A proline on a helix sits at the centre of this site on the TusA-related sulfurtransferase from Planctomycetia, with charged and nonpolar side chains around it. The binder is a nanobody (VHH) of 121 residues. Every structure and outcome here is computed, from predicted complexes assessed at their interface, and none is measured.

Target: MKVHSLNCQGMNCPMPIVELTKAARTLSEGDQIEVTATDMAFKPDVEAWARRMGHQITSYESDGEVQKAVISLGPPK

Starting nanobody: QWQLVESGGGLVQAGGSLRLSCTASGFTVSDYDMAWYRQTAGNEREWVAFIDIDGRTEYAKSVKGRFTISRDNAKNTVYLQMNSLKPEDTAVYYCATIDFDPETYIFRRYWGQGTPVTVSS

The two are predicted to dock like this:
Amino acid sequence: MKVHSLNCQGMNCPMPIVELTKAARTLSEGDQIEVTATDMAFKPDVEAWARRMGHQITSYESDGEVQKAVISLGPPK
Amino acid sequence: QWQLVESGGGLVQAGGSLRLSCTASGFTVSDYDMAWYRQTAGNEREWVAFIDIDGRTEYAKSVKGRFTISRDNAKNTVYLQMNSLKPEDTAVYYCATIDFDPETYIFRRYWGQGTPVTVSS
């Protein structure tokens, strides 16, 4: 199991989703991505992305400026 | 052509309630994740609530327990019921689609025009 850290702070839609997609393609089922973002539209975007890709968001937190999500990768199709 | 039109905003006293509507044309709301956002002057839009295609809902911490997102597929409309309003809820409220295509990796979001809400003390 690998944990990949991804910093998307300062990026606006859709760039955090683009970066998540790139990172996930280099990882395997059961690996994790820890992503940070500041785009206030991020939460619904990452939820839609994870659902459509078959991944699971295992935690999400926000301090009002920086959001952090942990994503566990699902099976490849 | 895809359109989202918000309505129901206005002036309300603290502790009051409003129901916002977001009516879609050109597409079916139940085929997409839908969300409400809000924006105060000088700030970026922040998400408030979303409802996914399976009907699952989530809320921003600041509104959970006070706001409810819902969908009426017969009217092609998404609602935001806002109860126990506070002056801090004053903002322009926007609805939006959220669509990510895993085959093409294209992400799309379409916004409405916004409906202003003012909560006075």

Numbering is sequential along each chain, with no antibody scheme applied. The proline is target Pro44, and binder residues Ala35, Trp47, Phe50 and Ile98 gather around it. CDR2 faces target Lys43, Glu47 and Arg51, while CDR3 reaches across to target Ile17, Asp45 and Met53. Each mutant is made from and compared with the baseline, the best design so far.

## D99R

Binder Asp99, in CDR3, only grazes target Arg52. With arginine in its place, computed binding goes down sharply. No reliable complex is predicted, plausibly because the change puts a positive charge beside the target's arginine.

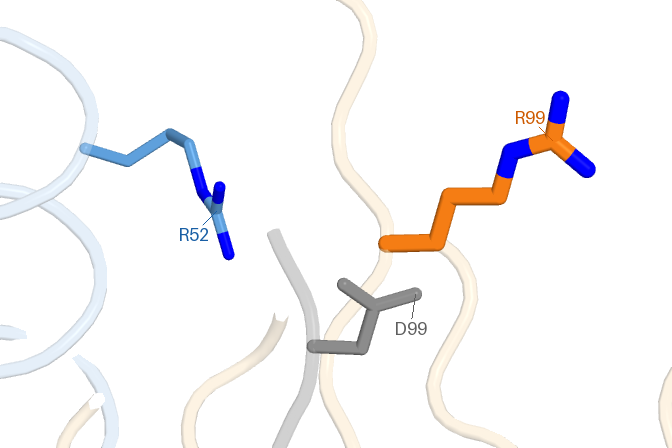
D99R beside target Arg52, with the old side chain in gray, the new one in orange and the target in blue. Throughout, dashed lines are the polar contacts of just the one model drawn; the description keeps to bonds found in a majority of the models.

## I98Y

Tyrosine replaces CDR3's Ile98, which rests against target Pro44 and Ala48. Predicted binding is greatly reduced. The nanobody cannot be placed with confidence, which suggests too little room for a large ring against this helix.

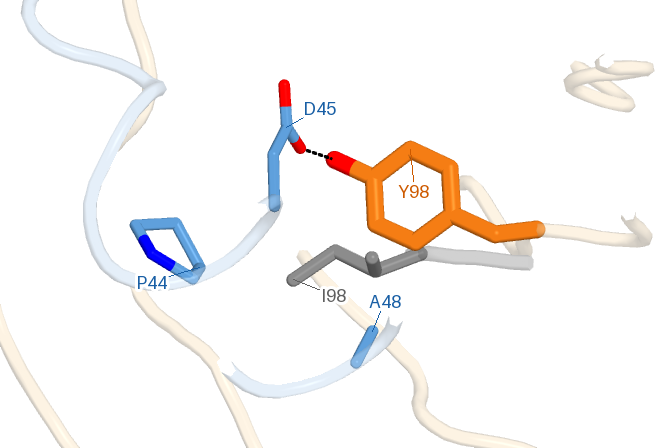
I98Y with target Pro44, Asp45 and Ala48.

## F107L

Binder Phe107, in CDR3, lies against target Cys13, Pro14, Ile17 and Asp45. Changing it to leucine improves predicted binding, and this mutant becomes the baseline. Leucine gives up Cys13 and keeps the other contacts, so a smaller nonpolar side chain may simply fit more comfortably.

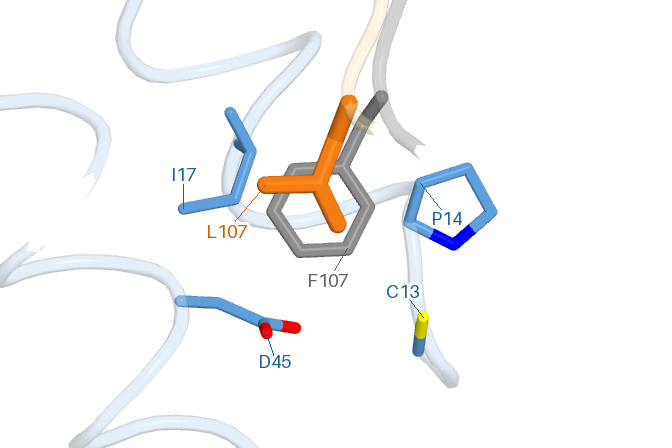
F107L among target Cys13, Pro14, Ile17 and Asp45.

## F50K and Y105T

Lysine replaces CDR2's Phe50, which covers target Pro44 and Glu47, and threonine replaces CDR3's Tyr105, which touches target Thr21, Arg25 and Met53. Computed binding falls a long way, and no dependable arrangement emerges. Losing the ring over the proline could be responsible, but the two changes cannot be separated.

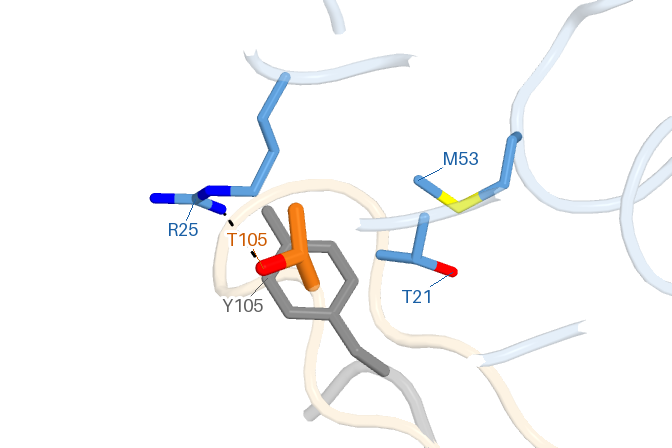
Y105T near target Thr21, Arg25 and Met53.

## F100L and L107S

Two CDR3 side chains shrink. Phe100 nestles among target Ile17, Trp49, Arg52 and Met53, with a backbone hydrogen bond to Arg52, and Leu107 meets target Pro14, Ile17 and Asp45. The pair leaves predicted binding much reduced and the complex uncertain. Together they probably strip too much nonpolar surface from the loop.

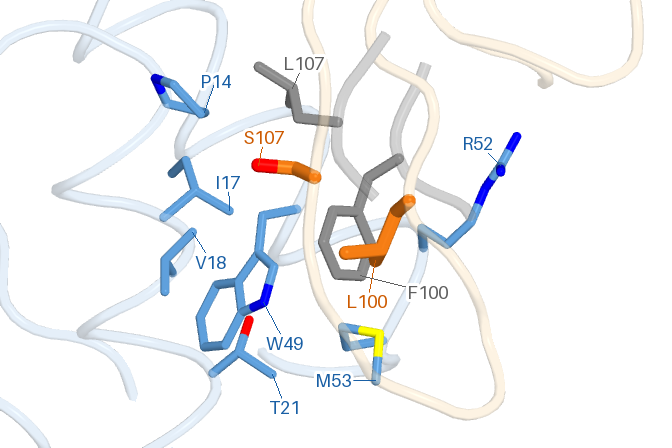
F100L and L107S with target residues including Pro14, Ile17, Trp49 and Met53.

## F50N

Binder Phe50, lying over target Pro44 and Glu47, becomes asparagine. Computed binding drops steeply. There is no trustworthy model to inspect, but a small polar amide is likely a poor substitute for an aromatic face against the proline ring.

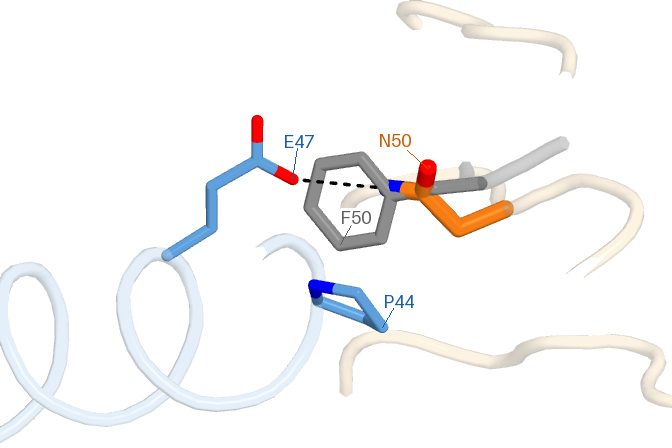
F50N beside target Pro44 and Glu47.

## Y105E

Glutamate replaces binder Tyr105, which leans on target Thr21, Arg25 and Met53. Computed binding goes up, and the change joins F107L in the baseline. Glu105 keeps the Thr21 contact, leaves Met53 and forms a salt bridge with Arg25. That charge pair appears to be worth more than the ring's packing.

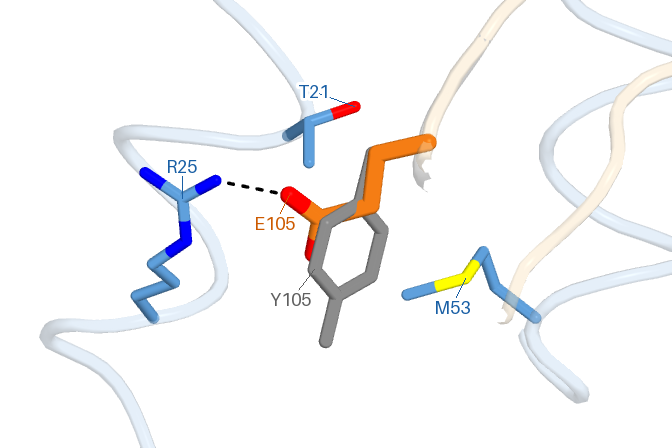
Y105E with target Thr21, Arg25 and Met53.

## I98H and D99R

In this baseline, binder Ile98 touches target Pro44 and Ala48, and its neighbour Asp99 forms a salt bridge with target Arg52. Changing them to histidine and arginine reduces predicted binding severely, with no reliable placement. D99R was very costly alone, so the charge reversal may be enough to explain this.

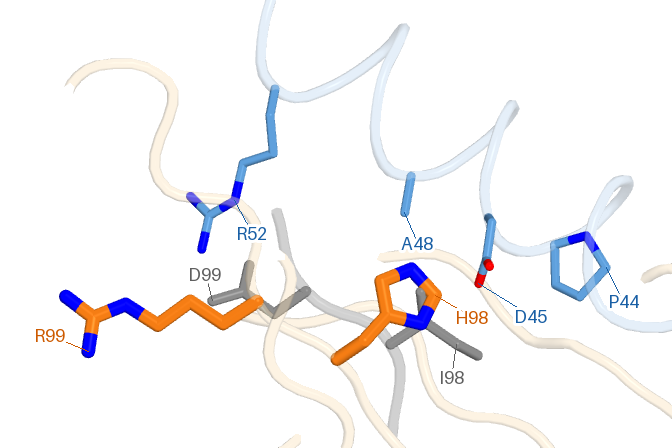
I98H and D99R with target Pro44, Asp45, Ala48 and Arg52.

## R109Q

CDR3's Arg109, which forms a salt bridge with target Asp45, becomes glutamine. Predicted binding is essentially unchanged, and the baseline keeps arginine. Gln109 makes a hydrogen bond to Asp45, while binder Leu107 loses touch with target Ile17. A neutral donor seems an adequate partner for this aspartate.

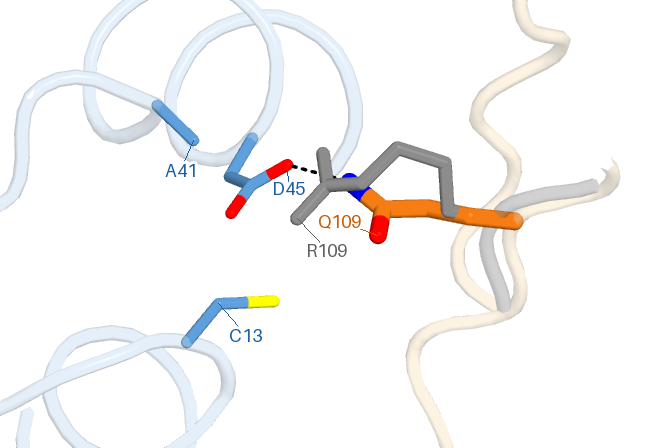
R109Q near target Cys13, Ala41 and Asp45.

## I98H

Histidine again replaces binder Ile98 against target Pro44 and Ala48, this time alone. Computed binding goes down. His98 keeps Pro44, loses Ala48 and hydrogen-bonds to target Asp45. Elsewhere, binder Arg109 gains contact with target Cys13, and binder Glu44 no longer sits near the like charge of target Asp39. These apparent gains may not repay the cost of enclosing a polar ring.

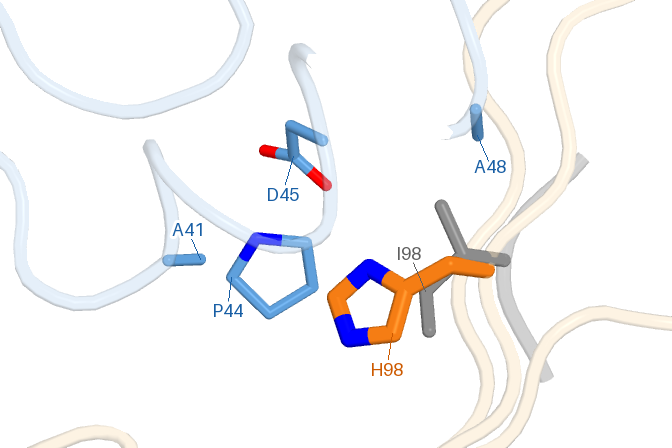
I98H among target Ala41, Pro44, Asp45 and Ala48.

## F50P

Binder Phe50, now in contact with target Lys43, Pro44 and Glu47, becomes proline. The result is a large fall in computed binding. Pro50 makes no consistent contact, and binder Ala35 and Ile98 also come away from target Pro44. The aromatic ring seems to support the surrounding packing, though proline may also distort the backbone.

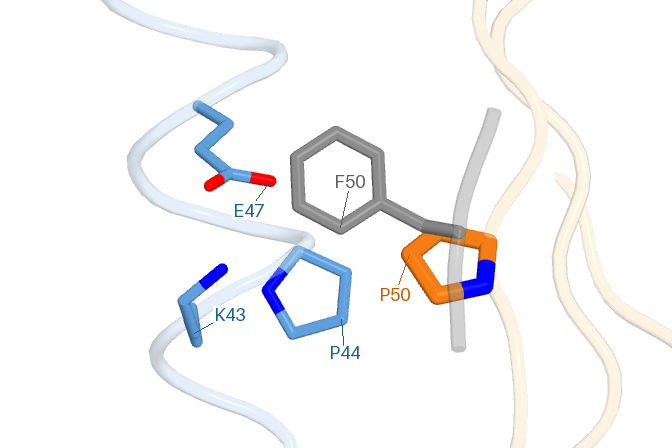
F50P with target Lys43, Pro44 and Glu47.

## F50G and I98L

Glycine removes the binder's Phe50 side chain from target Lys43, Pro44 and Glu47, while leucine replaces Ile98 against target Pro44 and Ala48. Predicted binding is heavily reduced, and no convincing complex forms in the model. The other changes at position 50 point to the missing ring, leaving leucine's own effect unknown.

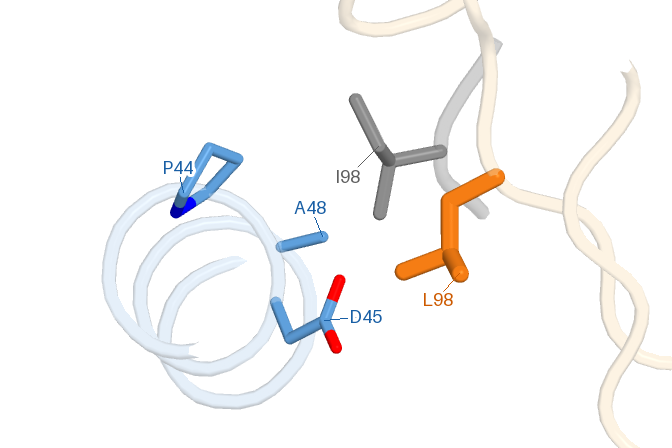
I98L laid onto the earlier design's pose, with target Pro44, Asp45 and Ala48.

## F50D and L107R

Aspartate replaces binder Phe50, next to target Lys43, Pro44 and Glu47, and arginine replaces binder Leu107, next to target Ile17 and Asp45. Computed binding ends up far below the baseline, and the nanobody's position is unresolved. Both changes put charge where nonpolar groups sat, and the aspartate may also repel Glu47.

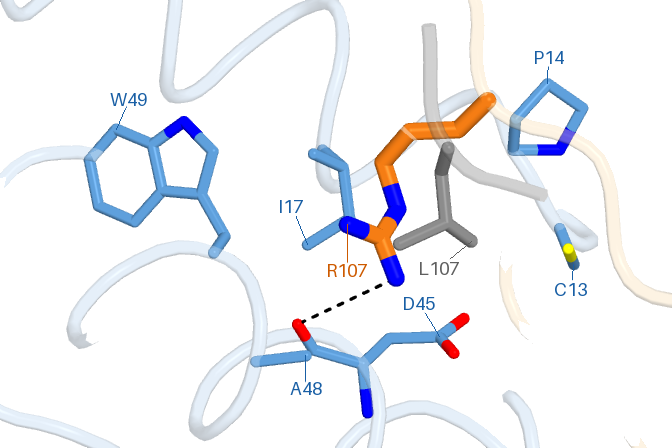
L107R with target residues including Pro14, Ile17, Asp45 and Trp49.

## I53V and R109K

CDR2's Ile53, resting on target Arg51, becomes valine, and binder Arg109, paired with target Asp45, becomes lysine. Predicted binding is improved, and both changes enter the baseline. Val53 still touches Arg51 and Lys109 keeps the salt bridge, while binder Ile98 loses target Ala48. These contacts do not explain the gain, and neither change can be credited alone.

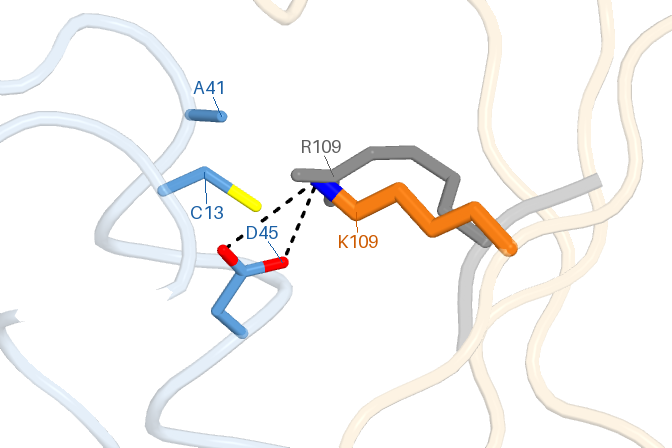
R109K near target Cys13, Ala41 and Asp45.

## L107F

Binder Leu107, now touching target Pro14 and Asp45, returns to phenylalanine. Computed binding goes down, so leucine stays. The ring adds target Cys13 and Ile17, and binder Asp33 and Ile98 both gain target Ala48. As in the earlier comparison, the residue that touches more fares worse, perhaps because its bulk strains the fit.

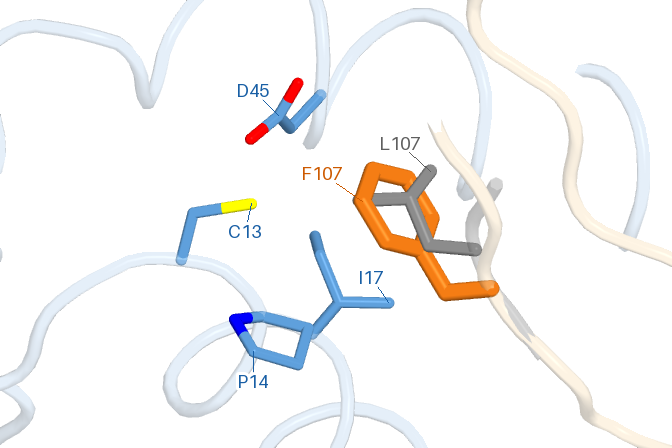
L107F among target Cys13, Pro14, Ile17 and Asp45.

## P102E and K109F

Glutamate replaces CDR3's Pro102, which lies against target Arg52, and phenylalanine replaces binder Lys109, the salt-bridge partner of target Asp45. Predicted binding is reduced drastically, with no credible model of the complex. The loop may lose rigidity without proline, or Asp45 may be left without a polar partner.

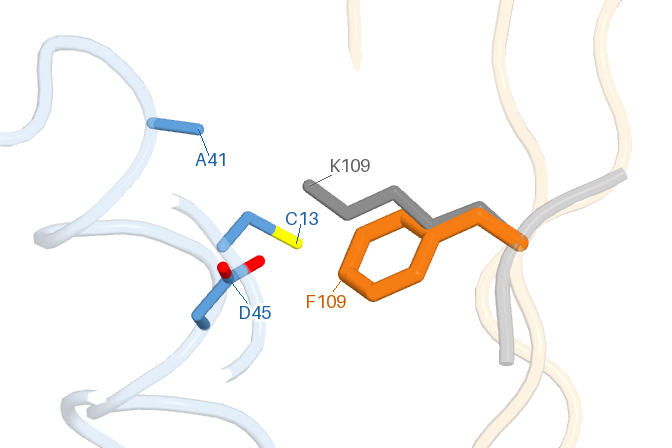
K109F laid onto the earlier design's pose, with target Cys13, Ala41 and Asp45.

## E105Q

Binder Glu105 touches target Thr21 and forms a salt bridge with target Arg25. Changing it to glutamine reduces predicted binding. Gln105 keeps Thr21 but offers Arg25 only a hydrogen bond. Since the two side chains are nearly the same shape, the negative charge is the likely difference.

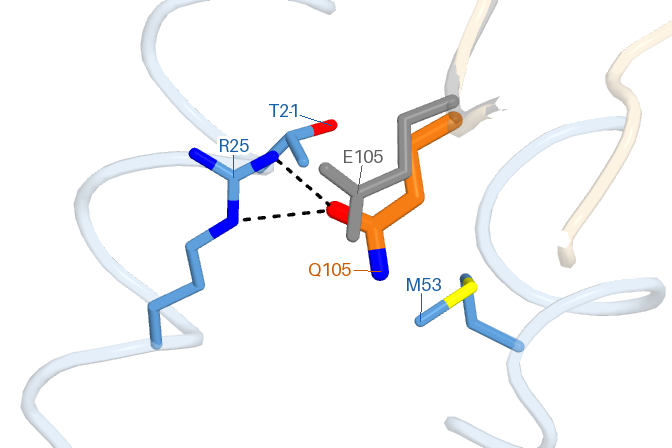
E105Q with target Thr21, Arg25 and Met53.

## What the target wants

The best design carries I53V, Y105E, F107L and R109K. Its predicted binding is greatly improved over the start, and its interface is modelled with confidence.

Final nanobody: QWQLVESGGGLVQAGGSLRLSCTASGFTVSDYDMAWYRQTAGNEREWVAFIDVDGRTEYAKSVKGRFTISRDNAKNTVYLQMNSLKPEDTAVYYCATIDFDPETEILRKYWGQGTPVTVSS

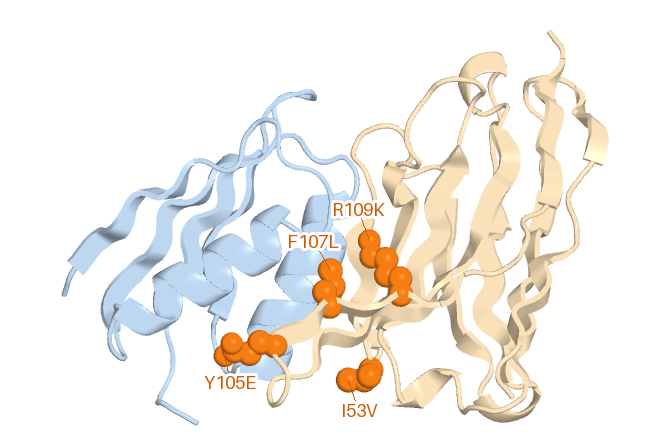
The whole final complex, with the target in pale blue, the binder in pale orange and the side chains that differ from the start as orange spheres.

The predictions favor a nonpolar enclosure around target Pro44, made of the binder's aromatic Phe50, compact Ile98 and framework Trp47, whose backbone also hydrogen-bonds to that of target Met40. In CDR3, Phe100 covers target Ile17, Trp49 and Met53, although it is never varied alone. At binder position 107, leucine is preferred to phenylalanine.

Around this core they favor complementary charges, with binder Glu105 facing target Arg25 and binder Asp99 facing target Arg52. Target Asp45 suits a positive or hydrogen-bonding partner at binder position 109, where the best design has lysine, introduced together with Val53. Binder Asp33 and Arg56, both untested, add salt bridges to target Arg51 and Glu47.

The changes to avoid, by these predictions, are removing the binder's aromatic ring at 50, introducing one at 98, reversing the charge at 99 and neutralizing it at 105. Extra contacts alone do not ensure better computed binding, and matching size and charge appears to matter more.